Interviewer: An arginine on a helix stands out at this site on the target, a type II toxin-antitoxin VapC family toxin from Synechococcus elongatus.

The target sequence is: MIQLLIDTHILVWYLQADHHLDAKTAELLEDTRYDLNVSIVSIWEMAIKSGLGKLSLTIEFKDLKDLLGRLSIAVLPVEFEDIHEYLNLPFFNDHRDPFDRMLIAQSMRRSLRIVSNDSSFDLYNVDRIWI

The starting nanobody, numbered sequentially along its chain, is: QVQLAETGGGLVQPGGARTLSCAASESLLSFLVTGWYRQAPGKPRELVAEIKKGRRLNYGDSLKGRFTISRDNAANTVNLQMNNLAPEDTALYYCNALARRPGRLIDYWGQGTQVTVSS

In silico complex, binder last:
């Protein structure tokens, strides 16, 4: 089973049925050939943005865990080995976002393909999918 | 507008079996999750069983083994087989479907079908 790691804003668009999410990408996330994963750091990023008023979620944050479970989206913890991979990531110009860097680290260490429209991920040894 | 219609409820003897069926007004394959919940008087609604994406099954605590959820694509029904029923299984059983609609995810519910296990 092919393992996917979903980028934070792709997850938000999917959960809110946002029209910015291309129909082909929604079909990818609903394709039964894939196991879907999101990092706990993406959940943390969502909480930060929501608390700052920069993200308006259509669902209550307290219900997010159950919704992810119903959608068969696993939440990946941060493990010590993910952090070790994170430390080894090179810096490229202004690509310093710690949330993105952890997603890259987890993608590399856990052999996950990442679903993201951010081409800056291509600077790293990750398998990025964007349709 | 999605309509879910439950059938198969009624009075059952202890130790008995029963199959509940839920028919939907649109293809069940269009939903992200389909399943069954139940609510006994004075208790919160609780998950019985659900079919998630990829045909992954999830059961309420202590119900796996006695209860089996399945989907019949030809009949467009989600079915709940209940075995070895006991009085504590007496409840109103609801069909549920989670759909992706423009701008939100939305839960649809049936009206429910009563299962009563006699003492």

How does the binder meet that arginine?

Designer: All structures and outcomes here come from computational prediction, not measurement. Binder V33, K52 and L98 rest against target R70, while binder N96 hydrogen-bonds to it and D107 forms a salt bridge.

Interviewer: Is the mutant with V33I, G54N, R101Q and G103R an upgrade?

Designer: No, a predicted downgrade. In CDR3, binder G103 shares a backbone hydrogen bond with target A17, whereas arginine only grazes that loop. Binder K52 also loses target G69 and R70. New contacts, including binder N54 against target T32, apparently don't compensate.

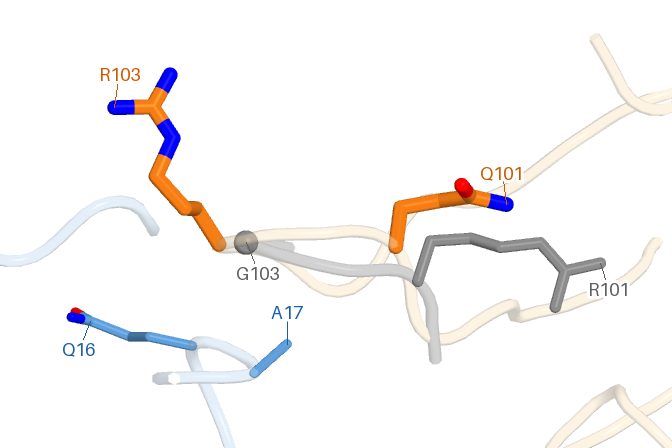
G103R and R101Q near target Q16 and A17, with old side chains gray, new ones orange and target residues blue. Each close-up shows one of several predicted models, with close polar atoms joined by dashes; the description keeps to bonds found in a majority of the models.

Interviewer: Are L98N, G103S and D107N expected to weaken binding?

Designer: Yes, much weaker binding is predicted, with no reliable pose. Binder L98 offers target R70 a nonpolar surface and D107 an opposite charge. Asparagine offers neither, a plausible cause, though G103S may contribute.

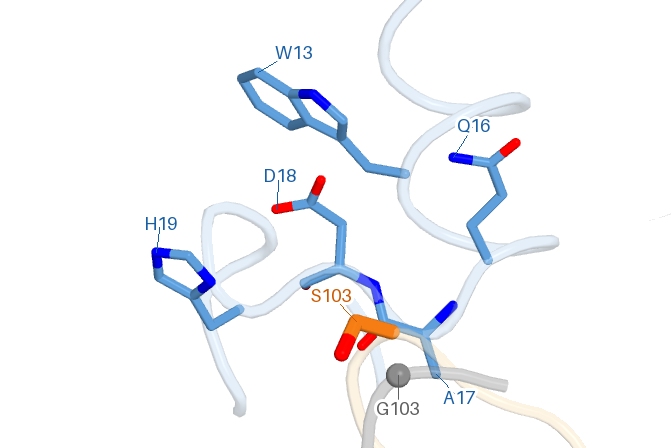
G103S, overlaid on the earlier pose, near target Q16 and A17.

Interviewer: Do K53W, L98E, R100F and R104L help or hurt?

Designer: They hurt badly in the prediction, leaving the placement uncertain. The replaced residues touch target E30, R70, Y14 and Q16, respectively. Glutamate might seem a partner for that arginine, but it sacrifices leucine's packing. No single edit can be blamed.

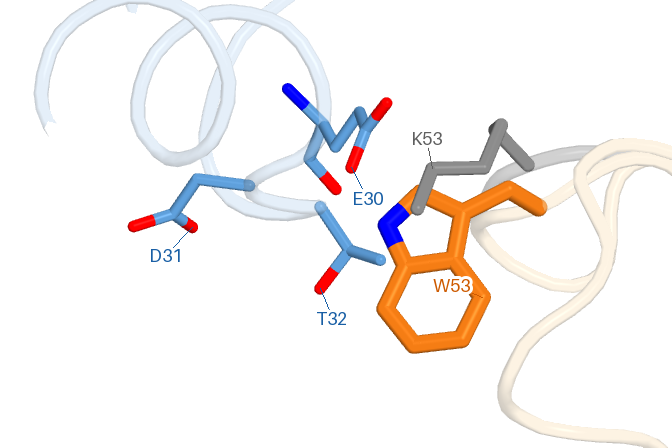
K53W, overlaid on the earlier pose, near target E30 and T32.

Interviewer: Would I regret ordering L32F, L98N, R101A and R104Y?

Designer: Probably; predicted binding gets far worse, without a trustworthy pose. Binder L32, in CDR1, lies against target E30 and L71, where a ring may crowd. Binder L98 is replaced again, so its loss is a suspect.

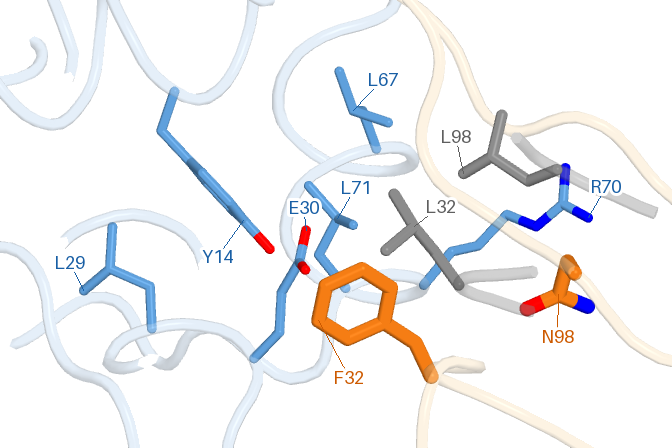
L32F and L98N near target E30, R70 and L71.

Interviewer: How does L105P affect the bound state?

Designer: It is predicted to be stabilised, and this becomes the working design. Leucine in CDR3 contacts target L15 and L67; proline keeps L67 and trades L15 for I59. Its ring restricts the backbone, perhaps settling the loop against this hydrophobic patch. Binder G103 switches its backbone bond from target A17 to Q16, which binder R104 releases. Binder K52 gains a hydrogen bond to target S72, and K53 a salt bridge to target E30.

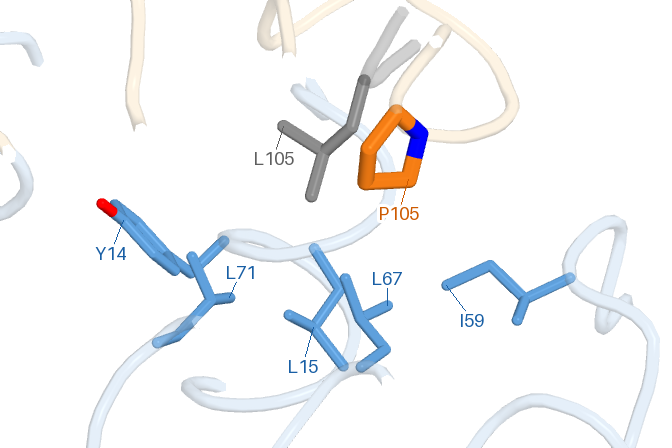
L105P among target L15, I59 and L67.

Interviewer: Is the mutant with R55G, R100Y and G103M predicted to bind better or worse?

Designer: Better, by prediction, and all three edits are carried forward. Binder Y100 keeps arginine's hydrogen bond to the target Y14 backbone and its packing on Y14 and A17, where an aromatic ring may fit well. Binder M103 retains its backbone bonds and adds side-chain contact with target T58. In CDR2, position 55 still only skims target T32, while binder R56 gains the target Y34 backbone. The credit can't be divided.

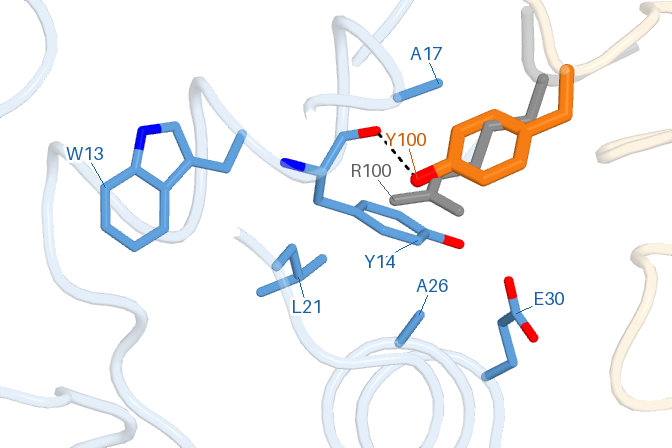
R100Y beside target Y14 and A17.

Interviewer: Is N58R an upgrade?

Designer: More of a sidegrade in the model, so it isn't kept. Binder N58 has no lasting contact. Arginine brings positive charge near target R70, apparently at little cost.

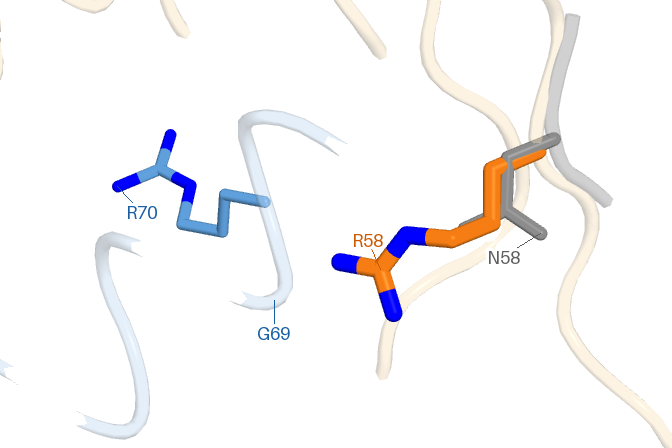
N58R near target G69 and R70.

Interviewer: Is weaker binding predicted for K53N, G55K and N96L?

Designer: Yes, far weaker binding is predicted, and no dependable pose emerges. Asparagine can't reproduce binder K53's salt bridge to target E30, and leucine's side chain can't replace binder N96's hydrogen bond to target R70. Either could matter.

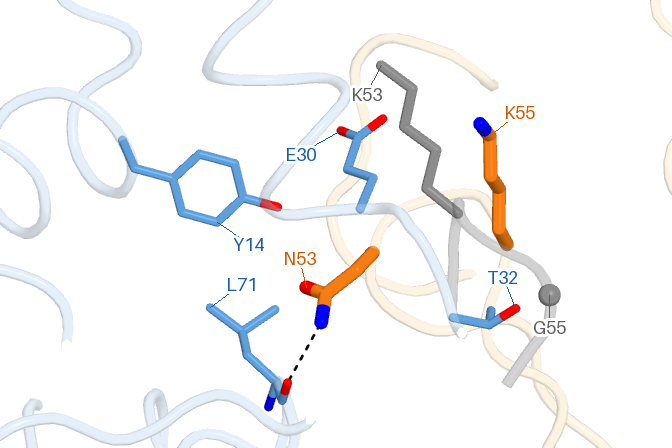
K53N and G55K near target E30 and T32.

Interviewer: Does K53R alone help or hurt?

Designer: It hurts greatly, the prediction says, and the pose becomes unreliable. Binder K53 both leans on target E30 and pairs with its charge. Arginine is also positive, so its broader tip may fit poorly, but the contacts don't establish why.

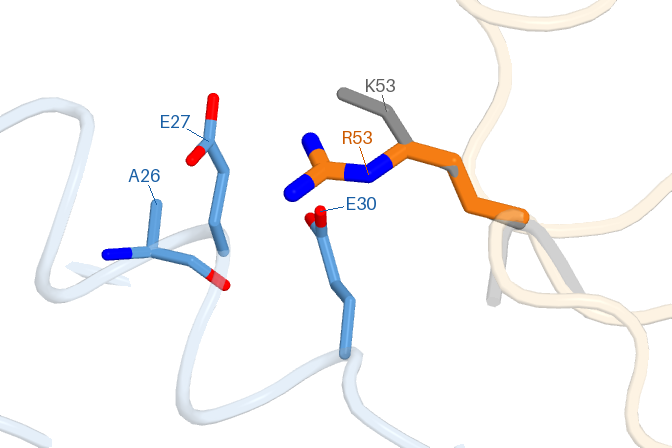
K53R, overlaid on the earlier pose, near target E27 and E30.

Interviewer: Are L32K, Y100V and R101K an order I'd regret?

Designer: Probably; modelled binding drops sharply. Binder K32 gains a salt bridge to target E30, but binder K53 loses its own. Binder V100 touches target L15, Q16 and A17 yet gives up Y14, and binder M103 loses its backbone bond to target Q16. The shorter valine may let the loop shift.

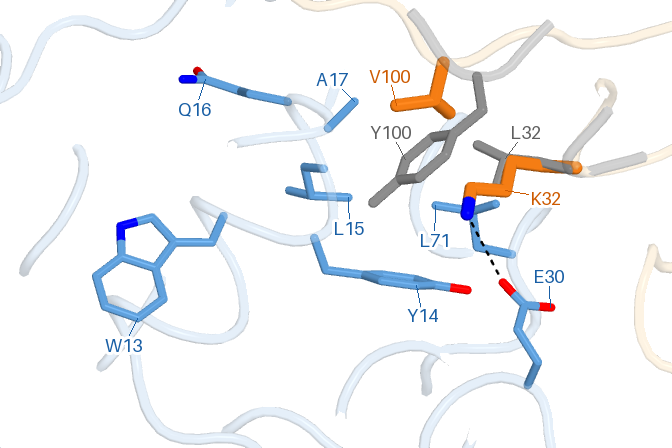
Y100V and L32K near target Y14, A17 and E30.

Interviewer: What do K52T, G55N, L98W and D107Q do to the bound state?

Designer: It is strongly destabilised in the prediction, with no convincing pose. Threonine probably lacks binder K52's reach to target L71 and S72. Beside target R70, tryptophan adds bulk and glutamine removes the countercharge.

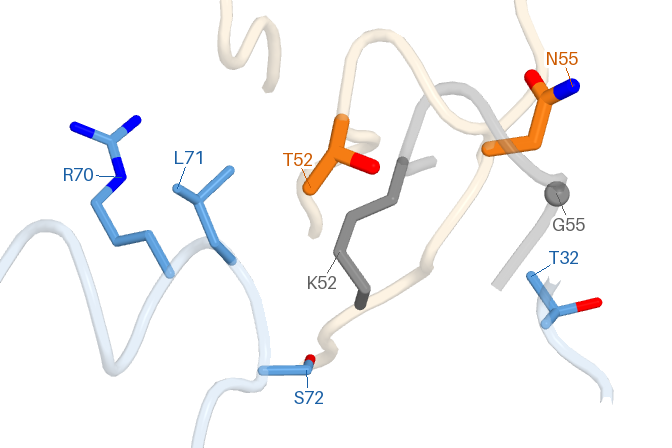
K52T and G55N near target T32, L71 and S72.

Interviewer: Is the mutant with V33I, T34S, N58R and M103G expected to bind better or worse?

Designer: Better, as modelled, giving a new working design. Binder V33 only brushes target R70 and L71, while the larger isoleucine sits against both. That may explain the gain, although V33I also appears in the first mutant, a predicted downgrade. Binder S34 and R58 make no persistent contact. Restored G103 keeps the backbone bonds to target Q16 and T58, so methionine's packing seems dispensable.

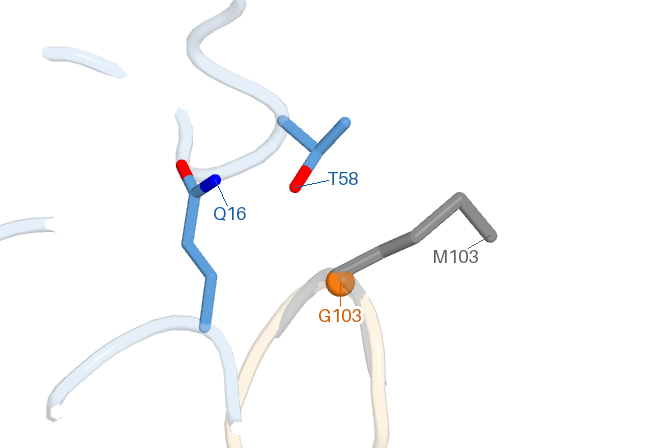
M103G beside target Q16 and T58.

Interviewer: Are G55Q, R56N, R101Q and P102Y an upgrade?

Designer: No, a large predicted downgrade. Binder R56 forms a salt bridge with target D35 and hydrogen-bonds to the backbone of target T32 and Y34. Short, neutral asparagine merely rests on T32, probably the main loss, since the other edited positions hardly touch the target. Packing around target R70 and L71 also thins.

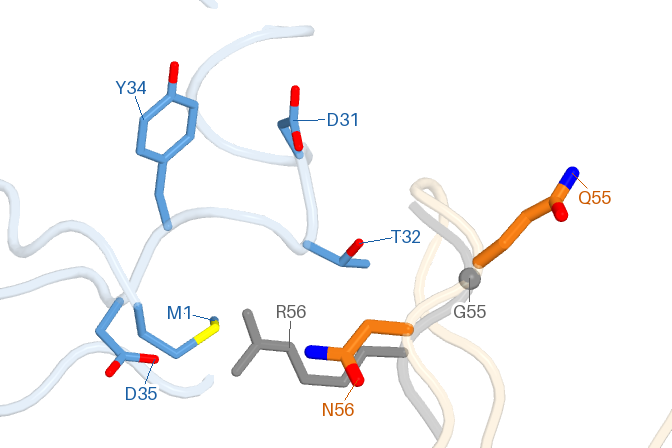
R56N and G55Q near target T32, Y34 and D35.

Interviewer: Is the mutant with K52T, K53R, G54S and Y100R expected to bind less well?

Designer: Yes, much weaker binding is predicted. Binder T52 loses target L71 and S72. Binder R100 keeps tyrosine's contacts, and R53 forms a salt bridge with target E30, yet K53R alone already fares poorly. An attractive charge pair evidently guarantees little.

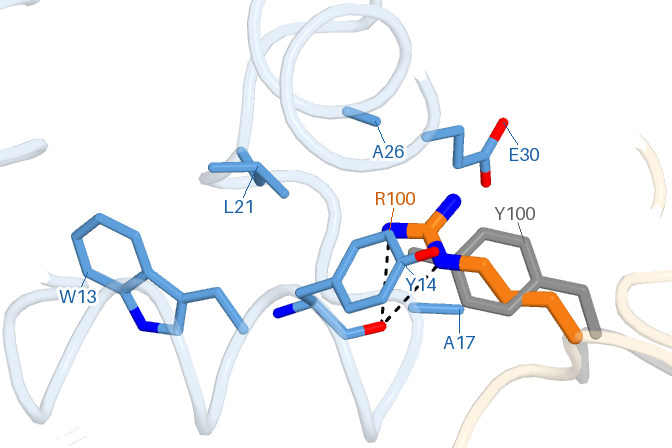
Y100R beside target Y14 and A17.

Interviewer: Do G55L, P105Y and D107Q help or hurt?

Designer: They are predicted to hurt severely, with no credible placement. Tyrosine replaces the compact proline against target I59 and L67, possibly reshaping CDR3, while glutamine again removes the charge facing target R70.

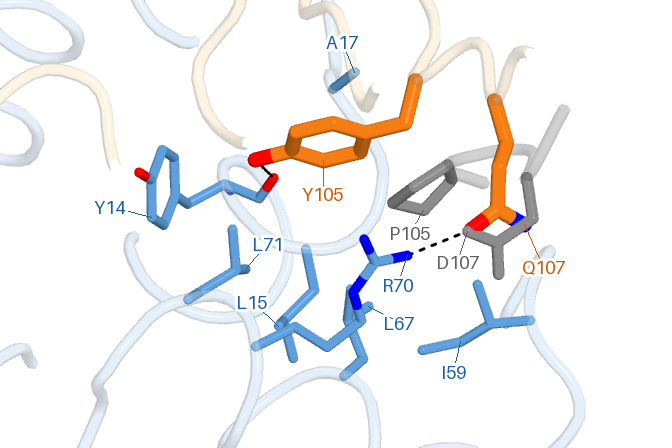
P105Y and D107Q near target I59, L67 and R70.

Interviewer: Would I regret ordering L98I, P102I, G103Y and R104G?

Designer: Probably; computed binding is far worse and the pose unresolved. Isoleucine branches closer to the backbone than binder L98, which could disturb packing on target R70. Glycine removes binder R104's side chain from target I59, and the other edits may distort the turn beside target Q16.

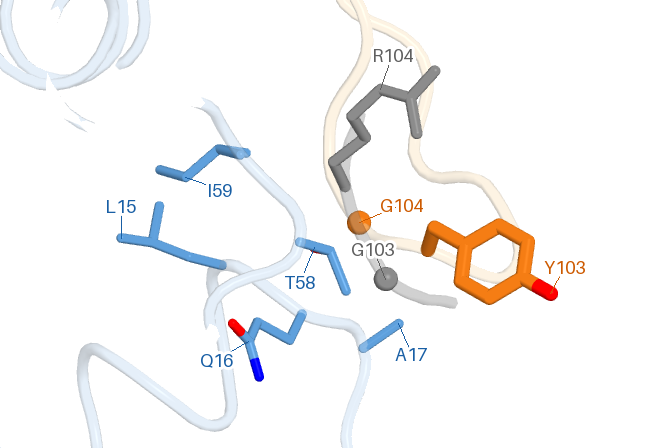
G103Y and R104G near target Q16, T58 and I59.

Interviewer: Which design is best overall?

Designer: The one carrying V33I, T34S, R55G, N58R, R100Y and L105P. It is predicted to bind far better than the start, in a confidently modelled pose.

Its sequence is: QVQLAETGGGLVQPGGARTLSCAASESLLSFLISGWYRQAPGKPRELVAEIKKGGRLRYGDSLKGRFTISRDNAANTVNLQMNNLAPEDTALYYCNALAYRPGRPIDYWGQGTQVTVSS

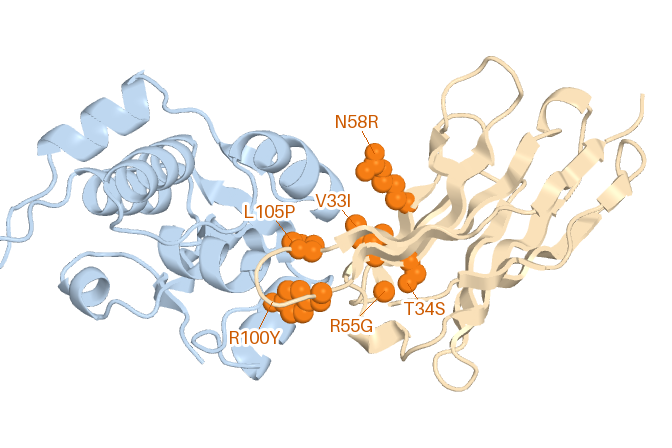
The final complex, with the target pale blue, the binder pale orange and side chains differing from the start as orange spheres.

Interviewer: What does this target want from a binder?

Designer: The predictions favor surrounding target R70 with nonpolar I33 and L98, hydrogen-bonding N96 and acidic D107. In CDR2 they favor long, positive side chains: K52 reaching target L71 and S72, K53 against target E30, and R56 pairing with target D35. In CDR3 they favor Y100 against target Y14, backbone bonds from position 103, where glycine suffices, and compact P105 on target I59 and L67.

They argue against swapping binder K53 for arginine. Mutants that replace L98, neutralise D107 or shorten K52 or R56 also all have much weaker predicted binding, though each carries other edits too.